# Substitutions in a minibinder against a Telluribacter DUF4174 protein

The binder covered a surface of helices and loops on a DUF4174 domain-containing protein from Telluribacter, where exposed hydrophobic side chains lay among charged ones. All structures and binding outcomes described here were computed, and none came from experiment.

Target sequence: MWIALIMMVWAGQEAPSLQSRIERMIWKNRIVLVYAPEEESDLLRAQKDILTSQPAELTDRDIVVIECVKDRLSMKDQGYLIRQFQSKPEAFGVWLIGKDGDLKLQSEHPVSMDKLMGLIDSMPMRRAEMKRHN

Starting binder, 93 residues: SRRRELVRRARAVAARHGIDVPPVDEESLDDLDDAELERRLLELIELAVDNEDAAMELGMLLRDAADDDPDGELVEIVFSVFRRWRAARRGRF

Computed backbone of the complex, before any changes:
């Protein structure tokens, strides 16, 4: 019985594309998308340190962080990043995607938590979310 | 039906925000196919184009409907609506 369940799950599983992951988050999460050409990028490390310093602030605003490193991306996902976000394969990038799916911030340098939170908190959608909870 | 209820809820969201929603024949909401459901939802979104609060509530309503869809009936239509909605915003220049 247990073996049959494992075989069913195994046979039907494959990793979703980056595009599919992002599309499934529309109107549910904000996304901070971080790209680096290499695992050892100083800019990637700096951005990750910033984002992990205040995890409650991310959770409170429904933020999902997606880390992309060139060598870990499929060719399909690399193409998606170039087409949709104008990513440069050899350069660091960070993007904020709003719940509506629109690009709200793009930077080639790490973005502080204060800047990310301040931008999100100034949006009419964020203020409306807070009214809904009240 | 679930499709009828979703359209009714979306119309109510628009109306609560002061949008002038044209009257609907309730019987026309029976047996909505995929194309017709999509068309009606996009029409409401277009009516809300200049009202960010209404648009936000519509997006969240549609998202909730897709998430609470145990039969998988609504999810593809809702994401099709979201894709067309996003494309329309980009093409508004």
């Amino acid at each position: 019985m247990w073996i049959a369940l494992i075989m069913m799950v195994w046979a039907g599983q494959e990793a979703p594309s980056l595009q599919s992951r992002i599309e499934r988050m529309i109107w549910k999460n904000r996304i901070v998308l971080v790209y680096a050409p290499e695992e050892e990028s100083d800019l990637l490390r700096a951005q990750k340190d910033i984002l992990t310093s205040q995890p409650a602030e991310l959770t409170d605003r429904d933020i999902v962080v997606i880390e992309c490193v060139k060598d870990r991306l499929s060719m399909k996902d690399q193409g998606y990043l170039i087409r949709q976000f104008q990513s440069k394969p050899e350069a660091f990038g960070v993007w904020l995607i709003g719940k509506d799916g629109d690009l709200k911030l793009q930077s080639e340098h790490p973005v502080s938590m204060d800047k990310l939170m301040g931008l999100i908190d100034s949006m009419p959608m964020r203020r409306a979310e807070m009214k809904r909870h009240n | 039906s679930r499709r009828r209820e979703l359209v009714r809820r979306a119309r109510a969201v628009a109306a609560r925000h002061g949008i002038d929603v044209p009257p609907v024949d309730e019987e026309s909401l029976d047996d909505l196919d995929d194309a017709e459901l999509e068309r009606r939802l996009l029409e409401l979104i277009e009516l809300a184009v200049d009202n960010e609060d209404a648009a936000m509530e519509l997006g969240m309503l549609l998202r909730d409907a897709a998430d609470d869809d145990p039969d998988g009936e609504l999810v593809e239509i809702v994401f099709s609506v979201f894709r067309r909605w996003r494309a329309a915003r980009r093409g508004r220049f």

The binder met the target through its fourth and fifth helices. Each trial was compared with the baseline, meaning the best design up to that point.

## Around target residues E23 to K28

Trial 1 tested R63->Q, which was predicted to bind far more loosely than the baseline. From helix 4, binder R63 had hydrogen bonded to the backbone of target R24 and I26 while lying against W27 and K28. The glutamine variant could not be placed reliably on the target. Although glutamine removed a positive charge near K28, it probably could not reproduce arginine's reach and backbone bonding.

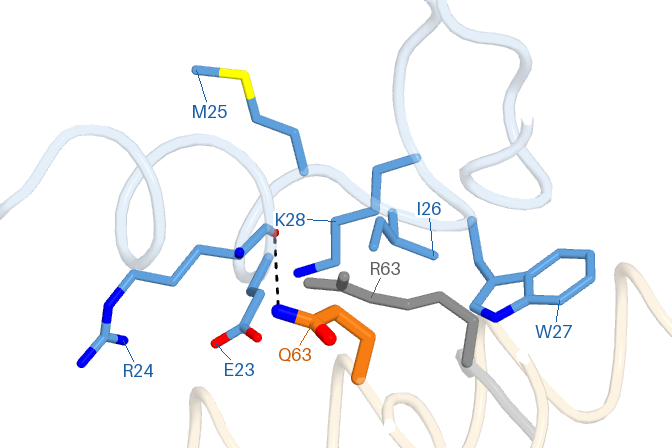
R63->Q beside target E23 to K28, with the old side chain in gray, the new one in orange and target residues in blue. In every panel, a dashed line is a polar contact in that particular model; the text counts only contacts that most of the models share.

For the V75->R variant in trial 2, predicted affinity rose, and it became the baseline. Binder V75, in helix 5, had made no lasting target contact. The arginine sat near target R24, a pairing of like charges that did not itself explain the gain. The benefit may have been indirect, since binder D67 gained a salt bridge to target K28 and binder F79 gained contact with target I26.

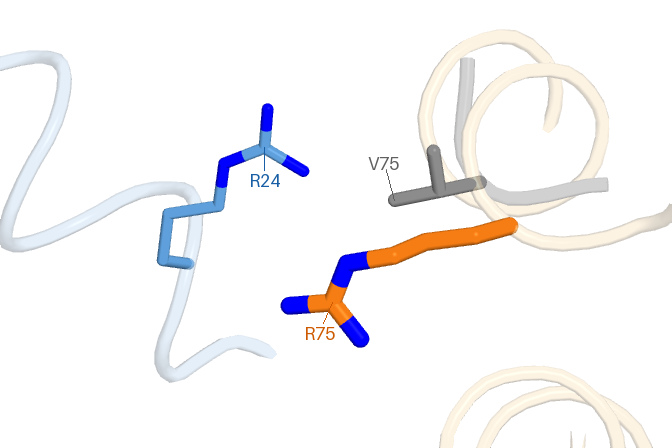
V75->R with target R24.

In trial 3, A55->V/R63->Q sharply reduced predicted binding. Binder A55, in helix 4, had only grazed target W27, and the variant had no dependable bound position. Because R63->Q had been so damaging alone, the result said little about valine at position 55.

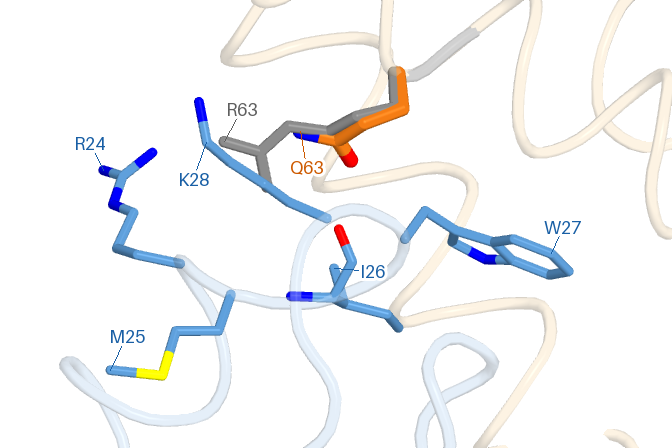
R63->Q near target R24 to K28, with the variant laid onto the earlier design's pose.

G59->R/F79->W, in trial 4, appeared highly detrimental to modelled binding. Binder G59, in helix 4, had brushed target W27, while F79 had rested against target R24 and I26. No convincing complex emerged. Both substitutions added bulk and might have crowded the interface, but their effects could not be separated.

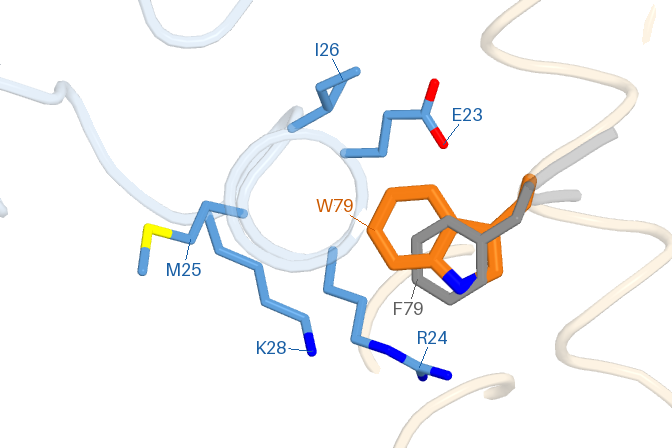
F79->W with target E23, R24, M25, I26 and K28.

With F79->Y/R90->N in trial 5, the predicted complex seemed much more loosely bound, and its arrangement was uncertain. Tyrosine added a hydroxyl to the ring facing target R24 and I26. Asparagine shortened binder R90, in helix 5, which had hydrogen bonded to target Q84. Either change could have been responsible.

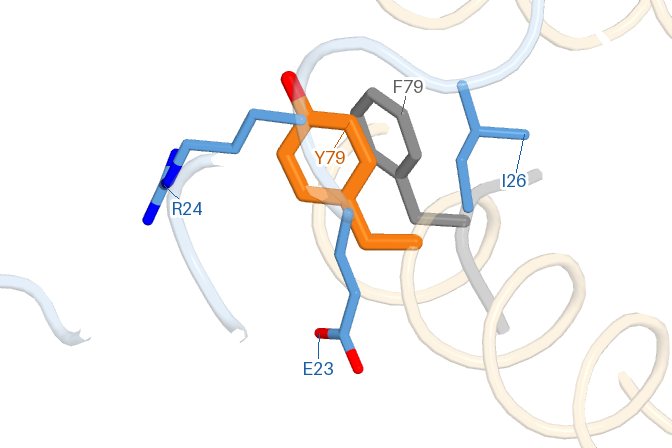
F79->Y with target E23, R24 and I26.

## Along target residues P124 to R132

Trial 6 introduced M56->Y/F79->H, which was predicted to bind more tightly and became the baseline. Binder M56, in helix 4, had touched target M125, whereas Y56 spread across M125, A128, E129 and R132. A broad ring with a polar tip plausibly suited this partly hydrophobic, partly charged helix face. At binder position 79, the smaller and more polar histidine lay against target E23 and R24, where phenylalanine had met R24 and I26.

Elsewhere, salt bridges formed between binder D53 and target K131 and between binder R83 and target E23. Binder R63 came to rest against target R24, and its charge no longer sat close to that of K28. Neither substitution was tested alone, so the gain belonged to the pair.

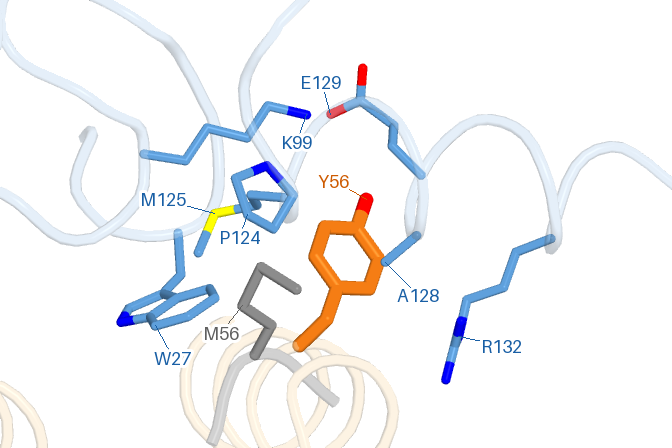
M56->Y with target W27, K99, P124, M125, A128, E129 and R132.

For the D53->R variant in trial 7, predicted affinity fell steeply. Binder D53, in helix 4, had paired with target K131, and with arginine there the binder had no well-defined placement. The reversal removed an attractive partner and presumably set a positive charge against both K131 and neighbouring R132.

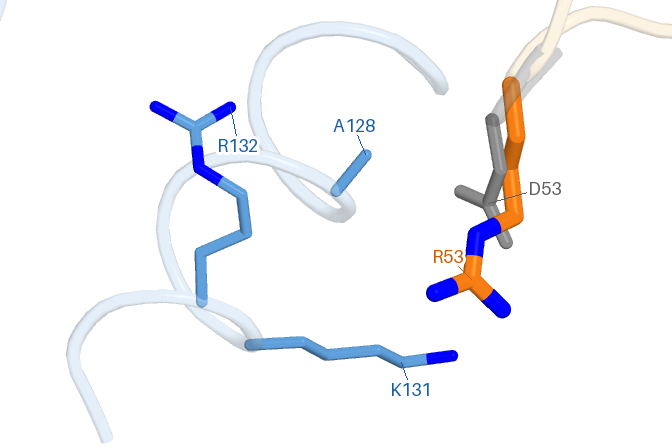
D53->R with target A128, K131 and R132.

In trial 8, A54->F boosted predicted binding and was carried forward. Neither alanine nor phenylalanine at this helix 4 position made persistent contact with the target, so the contacts offered no explanation. The larger ring may have influenced packing within the binder.

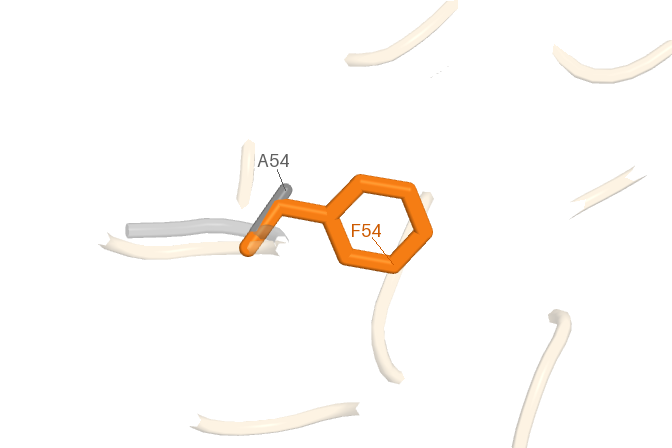
A54->F, with no target residue close enough to be drawn.

## Charged contacts near R24, D100 and R132

R75->D, in trial 9, appeared strongly detrimental to predicted binding. Binder R75 had by then been lying against target R24 despite their like charges. Aspartate might have been expected to attract R24, but it made no sustained target contact. Binder R63 also lost its hydrogen bond to the target I26 backbone, binder R83 its salt bridge to E23, and binder R89 its hydrogen bond to the D100 backbone. Since valine had also stayed clear of the target, arginine's length may have mattered more here than charge matching.

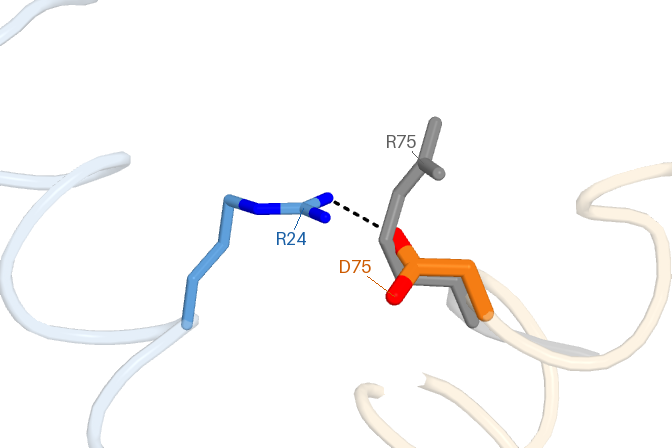
R75->D with target R24.

With R89->Q in trial 10, the modelled complex seemed far more loosely bound. From helix 5, binder R89 had formed salt bridges with target D100 and D102 and hydrogen bonded to the D100 backbone. Glutamine only skimmed D100, and binder H79 lost a hydrogen bond it had been making to the target E23 backbone. This acidic loop apparently called for a long, positively charged side chain.

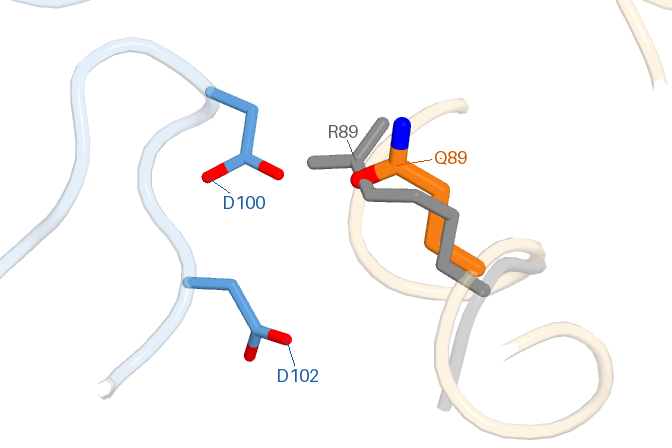
R89->Q with target D100 and D102.

Trial 11 combined E57->N/R86->K, which was predicted to bind much more weakly than the baseline. Binder E57, in helix 4, had formed a salt bridge with target R132, and binder R86, in helix 5, had lain against target D100 and G101. The variant's position on the target was unresolved. Asparagine removed the negative charge, while lysine kept a positive charge but lacked arginine's flat guanidinium group. Either loss could have contributed.

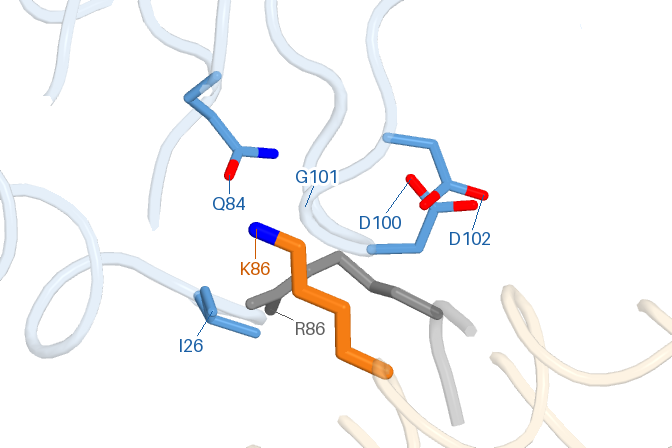
R86->K with target I26, Q84, D100, G101 and D102.

## The loop of target I26, W27 and K28

For the F82->I variant in trial 12, computed affinity dropped sharply, and no trustworthy bound arrangement was found. Binder F82, in helix 5, had nestled against target I26 and W27. Isoleucine was still hydrophobic, but its shorter, branched side chain probably could not cover them as a flat ring did.

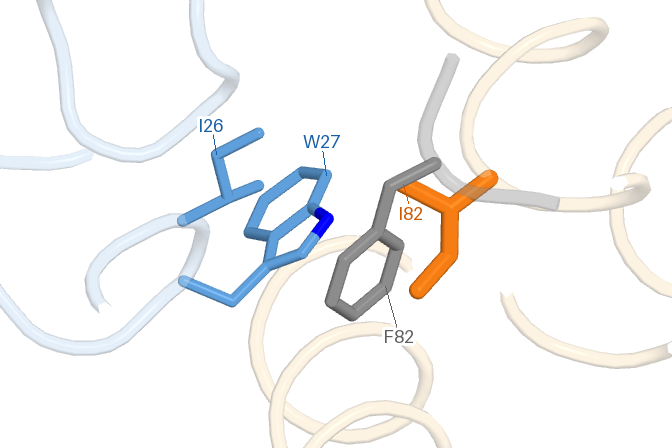
F82->I with target I26 and W27.

In trial 13, R63->I/F82->W greatly reduced predicted binding and left the docking uncertain. In this baseline, binder R63 hydrogen bonded to the backbone of target E23, R24 and I26, which an isoleucine side chain could not do. Tryptophan kept an aromatic group at position 82 but enlarged it. With R63 replaced as well, its own effect remained unknown.

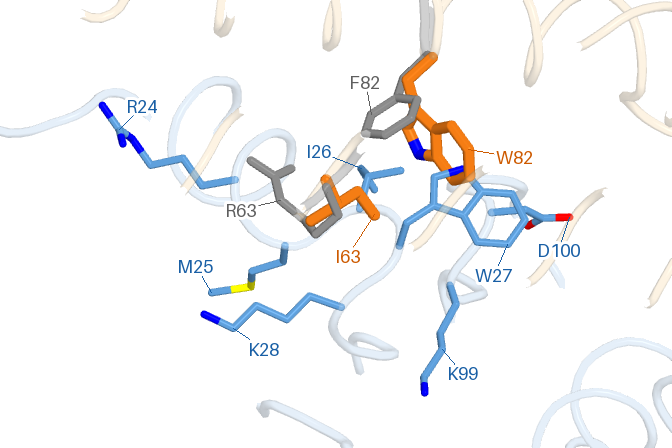
R63->I/F82->W near target R24 to K28, K99 and D100, with the variant laid onto the earlier design's pose.

F82->M, in trial 14, appeared very unfavorable for predicted binding, with no reliable complex. Methionine offered target I26 and W27 a flexible hydrophobic chain in place of the ring. Together with the isoleucine result, this suggested that the site needed phenylalanine's shape as well as its hydrophobicity.

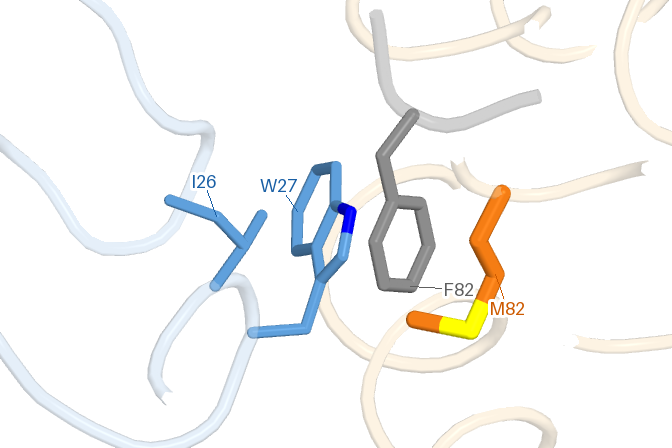
F82->M with target I26 and W27.

With D67->P in trial 15, the predicted complex seemed much looser and lacked a settled geometry. Binder D67 had formed a salt bridge with target K28. Proline removed that charge and, having no backbone amide hydrogen, may also have distorted helix 4.

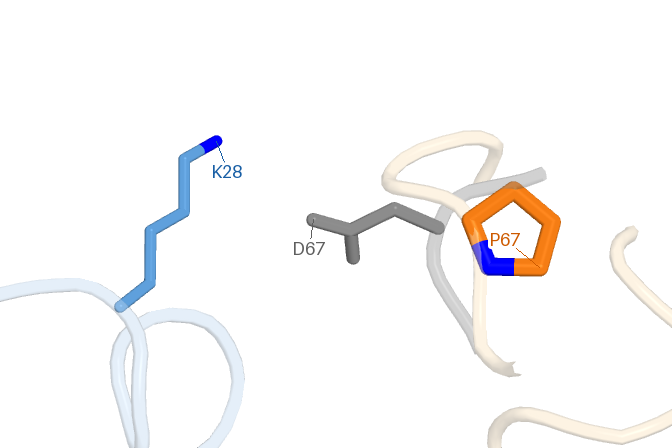
D67->P with target K28.

Trial 16 tested R63->W, which was predicted to bind far less tightly and could not be positioned with any certainty. Tryptophan offered ample surface for target R24, W27 and K28, but its rigid ring was unlikely to reproduce arginine's hydrogen bonds to the target backbone. That inference also fitted the glutamine and isoleucine variants.

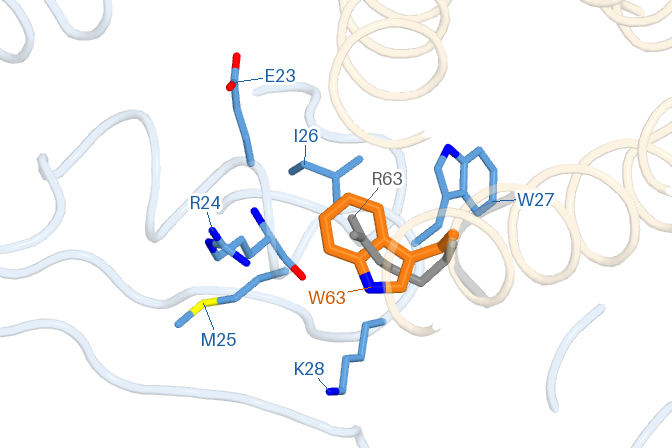
R63->W near target E23 to K28, with the variant laid onto the earlier design's pose.

## The interface as a whole

The best design was the one from trial 8, carrying A54->F/M56->Y/V75->R/F79->H. It was predicted to bind far better than the starting binder, and its interface was modelled with confidence.

Final binder: SRRRELVRRARAVAARHGIDVPPVDEESLDDLDDAELERRLLELIELAVDNEDFAYELGMLLRDAADDDPDGELREIVHSVFRRWRAARRGRF

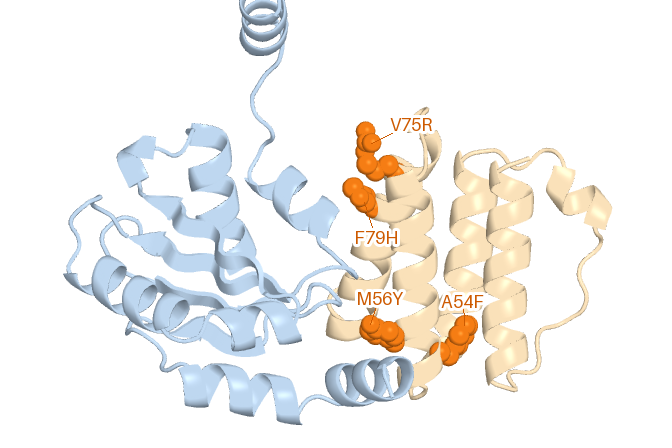
The final complex, with the target in pale blue, the binder in pale orange and the side chains that differ from the start as orange spheres.

The predictions favored a binder with arginine at position 63, bonding to the backbone of target E23, R24 and I26, and phenylalanine at 82 against I26 and W27. Binder W85 also touched W27 but was never varied. Around this centre they favored acidic binder residues at 53 and 67, facing target K131 and K28, and arginine at 89, facing D100 and D102. Binder E57 and R83 added salt bridges to target R132 and E23, although their individual worth was not established.

Binder Y56 across the target's M125 to R132 helix face and H79 beside E23 and R24 were favored as a pair. R75 and F54 each helped for reasons the contacts did not settle. The predictions argued against replacing R63, exchanging the ring of F82 for an aliphatic chain, reversing the charge at 53 or 75, neutralizing R89, or placing proline at 67.